Biochemist: The target is a Rap1a immunity protein domain-containing protein from Bradyrhizobium sp. STM 3843: MSARTFLDNYDKYGVPMQDFYEKMLGANENGMSWANAAIEVEGGVKLYCMPDSLALAPQQNVQILRQYVTDHPEHAKRPFGLVLLSALRETFPCPAGKRP

The starting binder is this nanobody: QVQLQESGGGLVQPGGSLRLSCAASGLTFRVFLMGWFRQAPGKEREFVAMISWDGGSTDYADSVKGRFTISRDNGKNTVYLQMDSLKPEDTAVYYCAALALPRRSGLRDSQVFSWGQGTQVTVSS

Predicted structure:
Amino acid sequence: MSARTFLDNYDKYGVPMQDFYEKMLGANENGMSWANAAIEVEGGVKLYCMPDSLALAPQQNVQILRQYVTDHPEHAKRPFGLVLLSALRETFPCPAGKRP
Amino acid sequence: QVQLQESGGGLVQPGGSLRLSCAASGLTFRVFLMGWFRQAPGKEREFVAMISWDGGSTDYADSVKGRFTISRDNGKNTVYLQMDSLKPEDTAVYYCAALALPRRSGLRDSQVFSWGQGTQVTVSS
């Protein structure tokens, strides 16, 4: 499912379907957050730098995805999970001293 | 790097008005709720006001309801706090904040992603 298809479906179907899409996106973000933490524990460079105490609400994940697709329409046909990762990297960039 | 810069603070008499501004840079402004907090000398920082990313929802501390109005201009990446009917107890350093929604809480429990530098507001006769 592309990021465009995800957002189009999210906007089209109303509250019950929106809850399902929010949970799907939230599960993707949660998996990415654990992968990001594992990378850091193993001495690697984090893919994005969100404060450790923060957990994004599902609606905020959707807003992050939407804003990225608006700003980068050439990426809209990529898989929504990949686009979400790119959006998180732009929204929560790591300090320059922590990048390879 | 995320930066929030407040302006518009100053000295004002009781009953007066001030308008605070907060300009955001290095931040994807439209994805954050924005808020204002304040800290008086010797006290803990307290919540003042917040506004959703589209401006459709606002919330205020009870102590400022009806006197303060939060707004945002997403075209200018700026959030505002209009402060009317100012009282001496409003004297504090006012901080702009970019907020994330907490998993299980309403707007007041949103966690702060980034803080501004602060601007002094002094209400004195």

Where do they meet?

Structural biologist: Numbering each chain sequentially, the site includes target loop residues Pro51, Ser53 to Ala57 and Phe92, and helical residues from Gln59 to Asp71, plus Glu90 and Thr91. The binder's CDR1 and Trp53 of CDR2 lie mostly against the helices, and CDR3 mostly along the loops. Every structure and change in binding here is computed, not measured.

Biochemist: What happens with R30H, L101Y and F113L together?

Structural biologist: The variant is expected to be a weaker binder. Binder Arg30 lay against target Gln67, Leu101 against Ala57, and Phe113 against Pro51, Leu54 and Phe92. The variant has no reliable placement, so its new contacts are unknown.

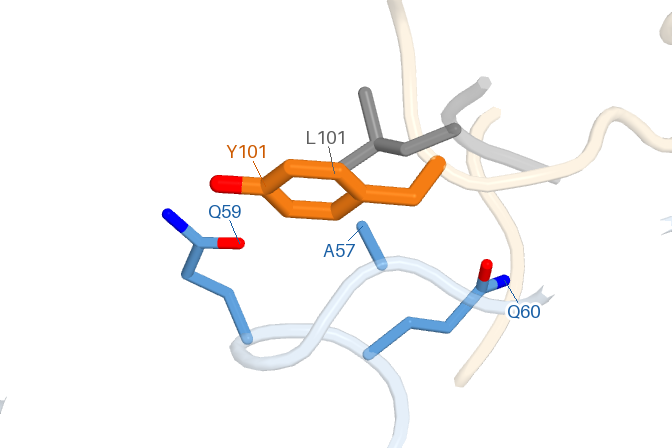
L101Y overlaid on the earlier pose near Ala57, Gln59 and Gln60, with the old side chain gray, the new orange and target residues blue. Only one of the repeated predictions is pictured each time, with dashes for its possible hydrogen bonds; the discussion ignores those that don't recur across predictions.

Biochemist: And F32N with V112M?

Structural biologist: Weaker binding is expected, again without a settled pose. Binder Phe32 covered target Thr91 and Phe92, while Val112 had no consistent contact. Polar asparagine may suit that patch poorly.

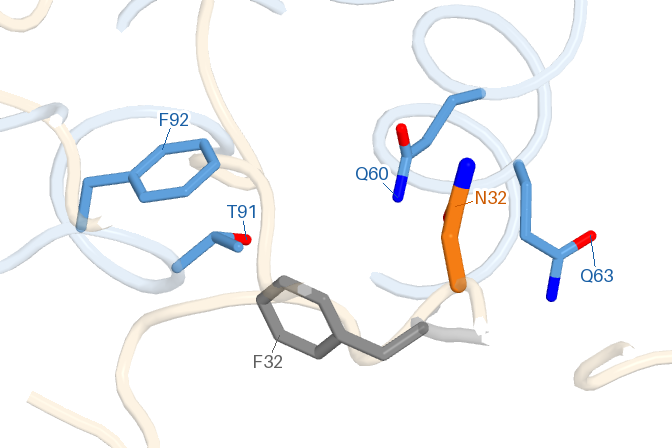
F32N overlaid on the earlier pose near target Thr91 and Phe92.

Biochemist: What about F32M with R103F?

Structural biologist: This too is expected to bind more weakly. It replaces the binder's ring at Thr91 and Phe92 and its arginine at target Ala55, but the pose is too uncertain to apportion blame.

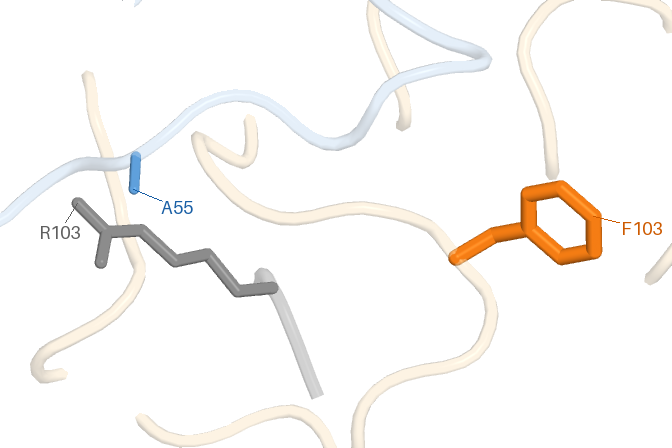
R103F overlaid on the earlier pose beside target Ala55.

Biochemist: How do W53Q, A100T and F113W fare?

Structural biologist: They give a weaker predicted binder, with no dependable pose. Binder Trp53 spread across target Gln59, Gln60 and Gln63, a surface glutamine would probably cover less well. Ala100 and Phe113 both met Leu54, where added polarity or bulk could also matter.

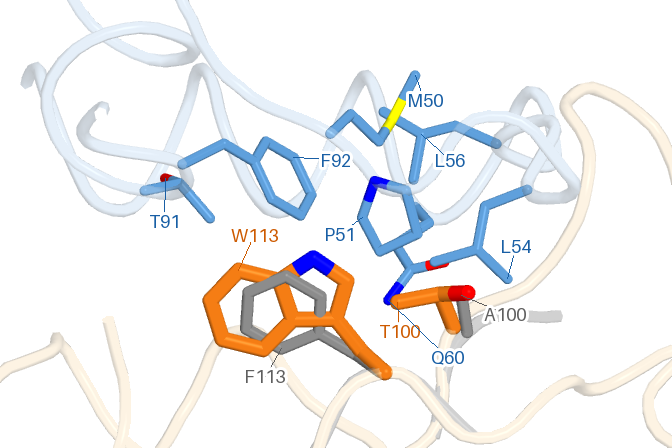
A100T and F113W overlaid on the earlier pose around target Pro51, Leu54 and Phe92.

Biochemist: And V31L plus F32M?

Structural biologist: Expect a weaker binder. Binder Val31 nestled against target Gln63, Ile64 and Gln67, its backbone hydrogen-bonded to Gln60. Both replacements remain hydrophobic, so shape may matter, though their placement is unresolved.

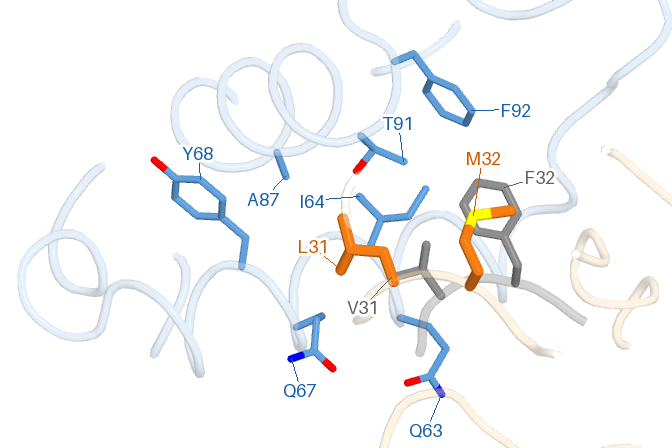
V31L and F32M near target Ile64, Gln67, Thr91 and Phe92.

Biochemist: What of R30F, L101Y and Q111T?

Structural biologist: Predicted binding weakens, and no clear pose emerges. Binder Gln111 hydrogen-bonded to target Ser53, which shorter threonine might not reach, but the residues facing Gln67 and Ala57 change too.

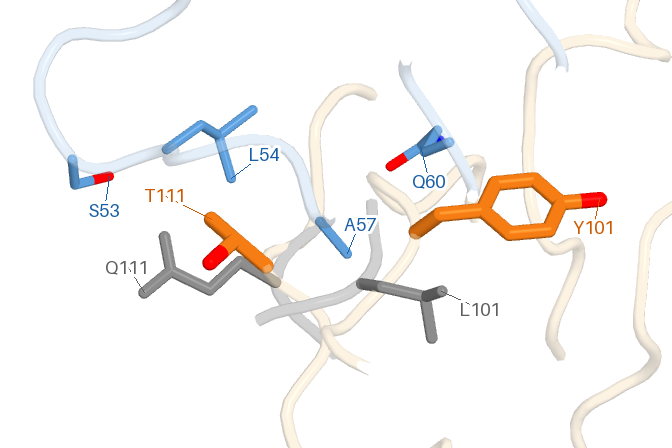
L101Y and Q111T overlaid on the earlier pose near target Ser53, Leu54 and Ala57.

Biochemist: What does V31I do alone?

Structural biologist: It is expected to make a weaker binder. The pose is uncertain, but since only a methylene is added, I infer a close fit against target Ile64 and Gln67.

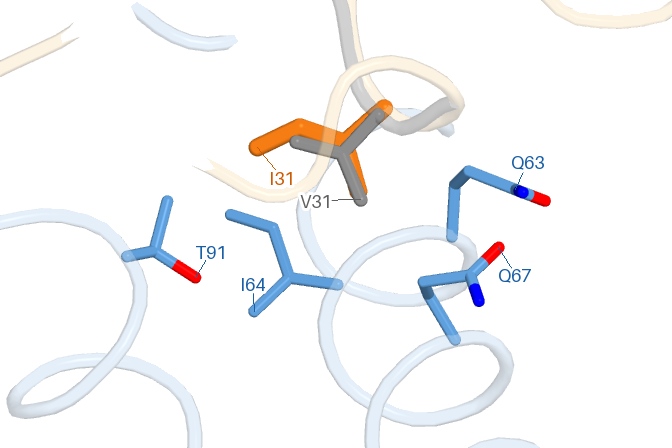
V31I beside target Gln63, Ile64 and Gln67.

Biochemist: And F32I alone?

Structural biologist: Again the expectation is weaker binding, without a trustworthy pose. Target Thr91 and Phe92 seem to prefer a flat ring to a branched chain. The starting design remains the running best.

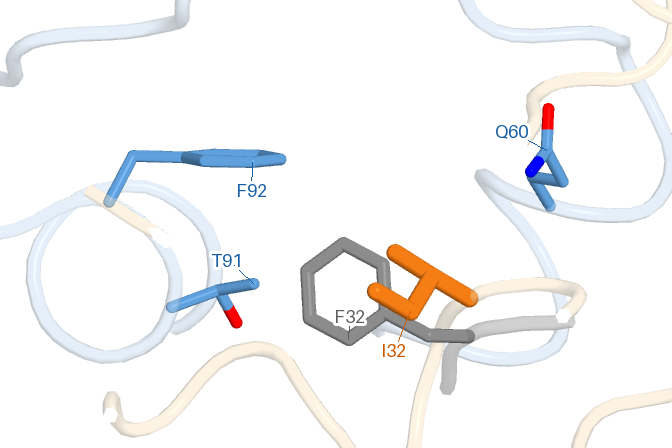
F32I near target Gln60, Thr91 and Phe92.

Biochemist: What about F113Y?

Structural biologist: This variant is expected to be a much stronger binder and becomes the running best. Binder Tyr113 rests on target Pro51, Leu54 and Phe92, just as phenylalanine did. No hydrogen bond appears for its hydroxyl, so the contacts don't explain the gain.

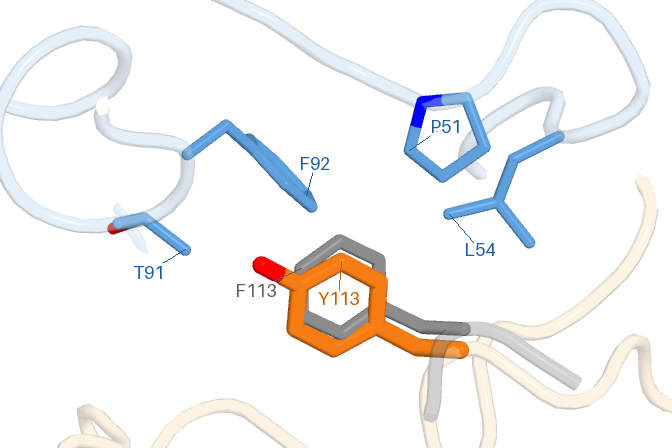
F113Y among target Pro51, Leu54 and Phe92.

Biochemist: Adding T28K and L99A to that?

Structural biologist: A stronger binder is expected, and both mutations carry forward. Binder Thr28 only grazed the target, whereas long, positive Lys28 forms salt bridges with target Asp71 and Glu90. Position 99 merely brushes Gln60 before and after. The lysine is the likelier cause, though it isn't isolated.

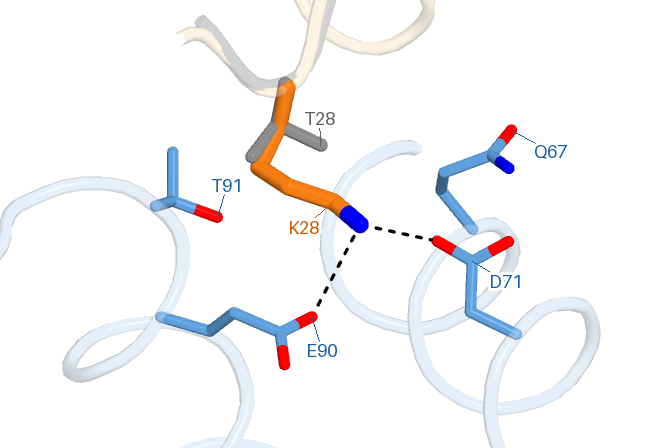
T28K near target Gln67, Asp71, Glu90 and Thr91.

Biochemist: How about V31G with L101V?

Structural biologist: Predicted binding is far weaker than for the running best, with no definite pose. Glycine removes the side chain facing target Ile64 and Gln67, and valine shortens the one now reaching Ala57 and Gln59. Lost hydrophobic contact is a plausible reason.

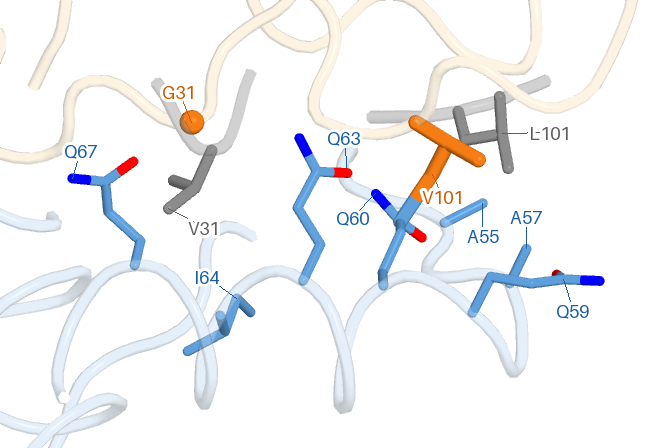
V31G and L101V near target Ala57, Gln59, Ile64 and Gln67.

Biochemist: And R30H with V31Y?

Structural biologist: That is expected to be a far weaker binder, and it cannot be placed reliably. Binder Arg30 and Val31 made backbone hydrogen bonds to target Gln63 and Gln60. Bulky tyrosine might push that stretch away, although histidine could contribute.

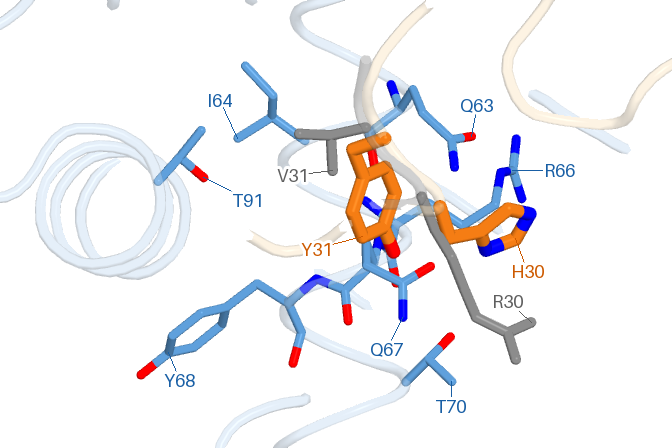
R30H and V31Y overlaid on the earlier pose near target Gln63, Ile64 and Gln67.

Biochemist: What comes of A100V, P102N and S110A?

Structural biologist: The variant is expected to bind more strongly and takes over as the running best. Binder Val100 extends alanine's contact with target Leu54 to Leu56 and Gln60, plausibly filling a largely hydrophobic space. Asn102 now skims Ala55 and Ala57, while Ala110 loses serine's faint contact.

Elsewhere, binder Leu101 pairs backbones with target Ala57, Trp53 gains a hydrogen bond to Gln63, and Gln111 regains one to the Ser53 backbone, though Val31 loses touch with Gln63. No single mutation can take the credit.

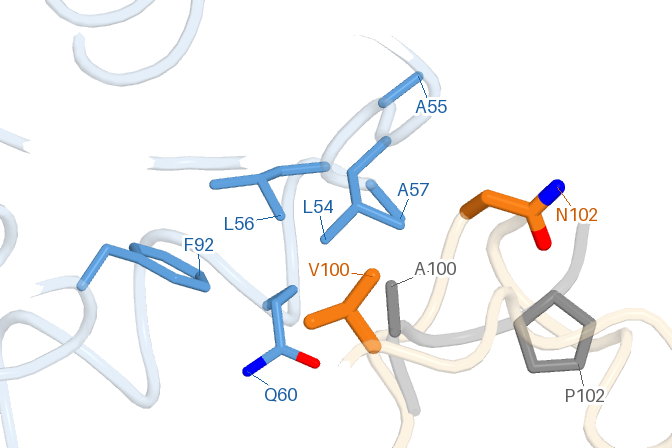
A100V and P102N along target Leu54 to Ala57 and Gln60.

Biochemist: Then A99I?

Structural biologist: A much weaker binder is expected. Either residue hardly meets target Gln60, yet binder Gln111 loses its hydrogen bonds to the Ser53 and Ala55 backbones, and Leu101 leaves Gln59. Asn102 gains contact with Leu54, and Arg103 a backbone bond to Ala55. Isoleucine's branching near the backbone may reshape CDR3.

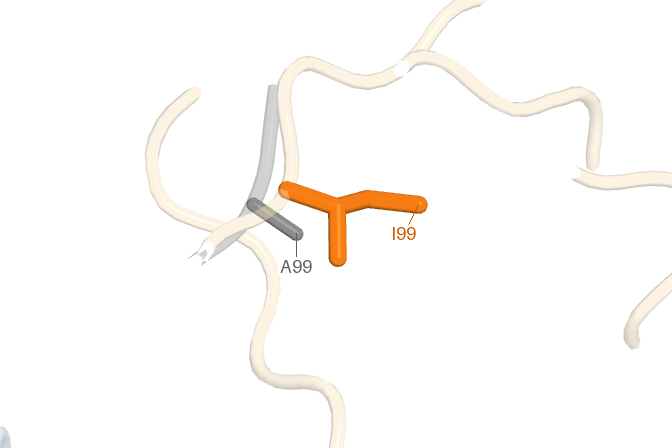
A99I, with no target residue near enough to draw.

Biochemist: What about L101P, N102Y and Y113R?

Structural biologist: Expected binding falls sharply, and the pose is undetermined. Proline lacks a backbone NH, which could disrupt binder position 101's hydrogen bonding with target Ala57 and Gln60. Arg113 would also bring charge to a hydrophobic patch, while Asn102 had little contact to lose.

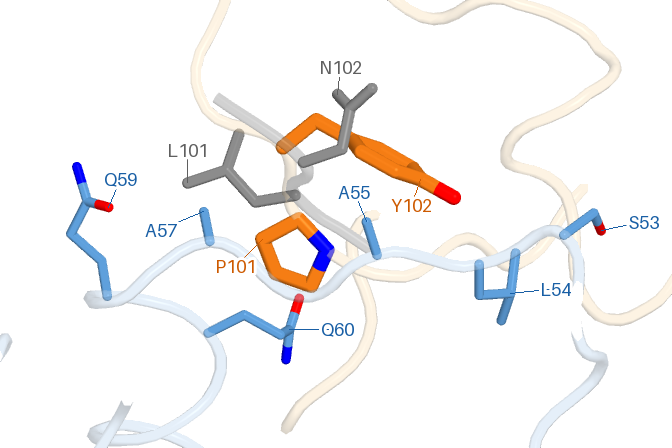
L101P and N102Y overlaid on the earlier pose near target Ala55, Ala57 and Gln60.

Biochemist: And K28R with Y113F?

Structural biologist: Together they are expected to make a much weaker binder. Binder Arg28 keeps the salt bridges, adds hydrogen bonds to target Thr91 and the Gln67 backbone, and reaches Tyr68. Phe113 holds Pro51 and Leu54 but loses Phe92. Given the earlier F113Y result, I suspect the reversion; extra contacts at 28 don't rescue the variant.

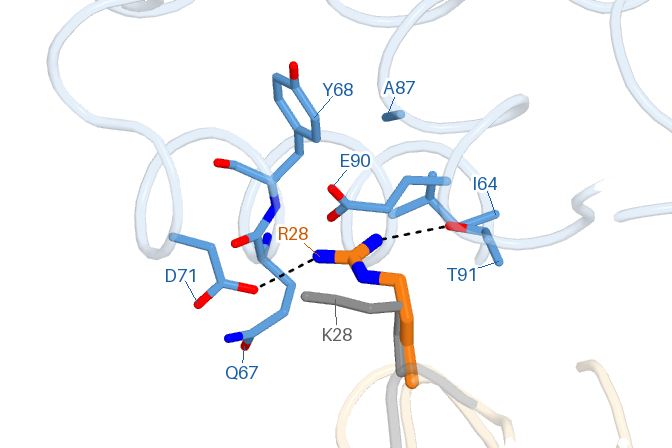
K28R among target Gln67, Tyr68, Asp71, Glu90 and Thr91.

Biochemist: What does L101W do?

Structural biologist: It is expected to weaken binding. Binder Trp101 keeps the backbone hydrogen bonds and the contact with target Ala57, but loses Gln59. The rigid ring apparently fits this surface less well than leucine.

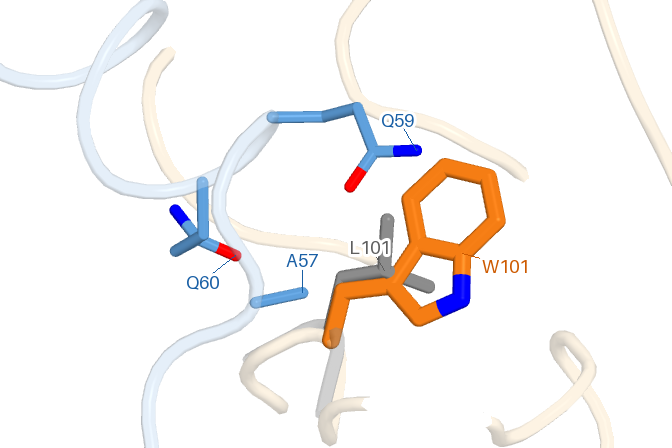
L101W beside target Ala57, Gln59 and Gln60.

Biochemist: And R103K, S105E and Y113F?

Structural biologist: The prediction is a weaker binder. Binder Lys103, like arginine, only brushes target Ala57, and Glu105 loses serine's marginal contact with Gln59. Phe113 retains Leu54 but loses Pro51 and Phe92, again suggesting that tyrosine sits better, though the charge changes could matter.

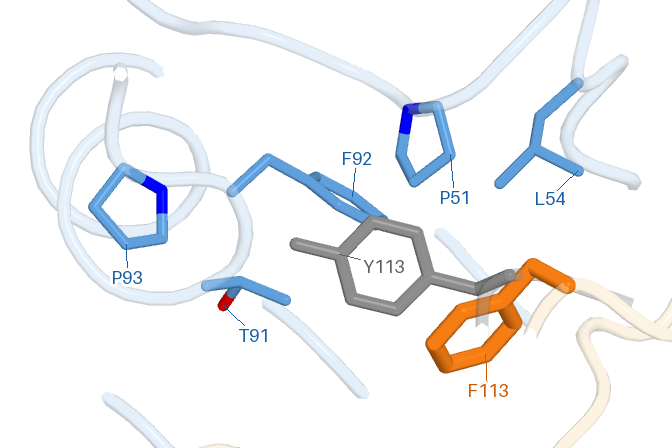
Y113F near target Pro51, Leu54 and Phe92.

Biochemist: Which design is best overall?

Structural biologist: The one carrying T28K, L99A, A100V, P102N, S110A and F113Y. It is expected to be a far stronger binder than the start, and its interface is modelled with confidence: QVQLQESGGGLVQPGGSLRLSCAASGLKFRVFLMGWFRQAPGKEREFVAMISWDGGSTDYADSVKGRFTISRDNGKNTVYLQMDSLKPEDTAVYYCAAAVLNRRSGLRDAQVYSWGQGTQVTVSS

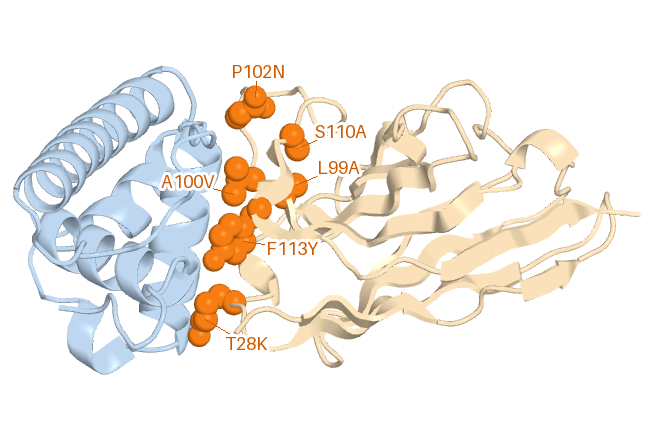
The final complex, with the target pale blue, the binder pale orange and side chains that differ from the start as orange spheres.

Biochemist: So what does this target want?

Structural biologist: The predictions favor tyrosine at binder position 113 against target Pro51, Leu54 and Phe92, the clearest single gain. They favor Phe32 over Thr91 and Phe92, compact Val31 against Ile64 and Gln67, and Leu101 with its backbone free to bond to Ala57 and Gln60.

With support only from combined mutations, they favor Lys28 by acidic Asp71 and Glu90, Val100 against Leu54 and Leu56, and keeping Arg30 and Trp53 on the glutamine-rich helix and Gln111 bonded to the Ser53 loop.

They argue against resizing position 31, removing the ring at 32, and placing isoleucine at 99, tryptophan at 101 or phenylalanine at 113.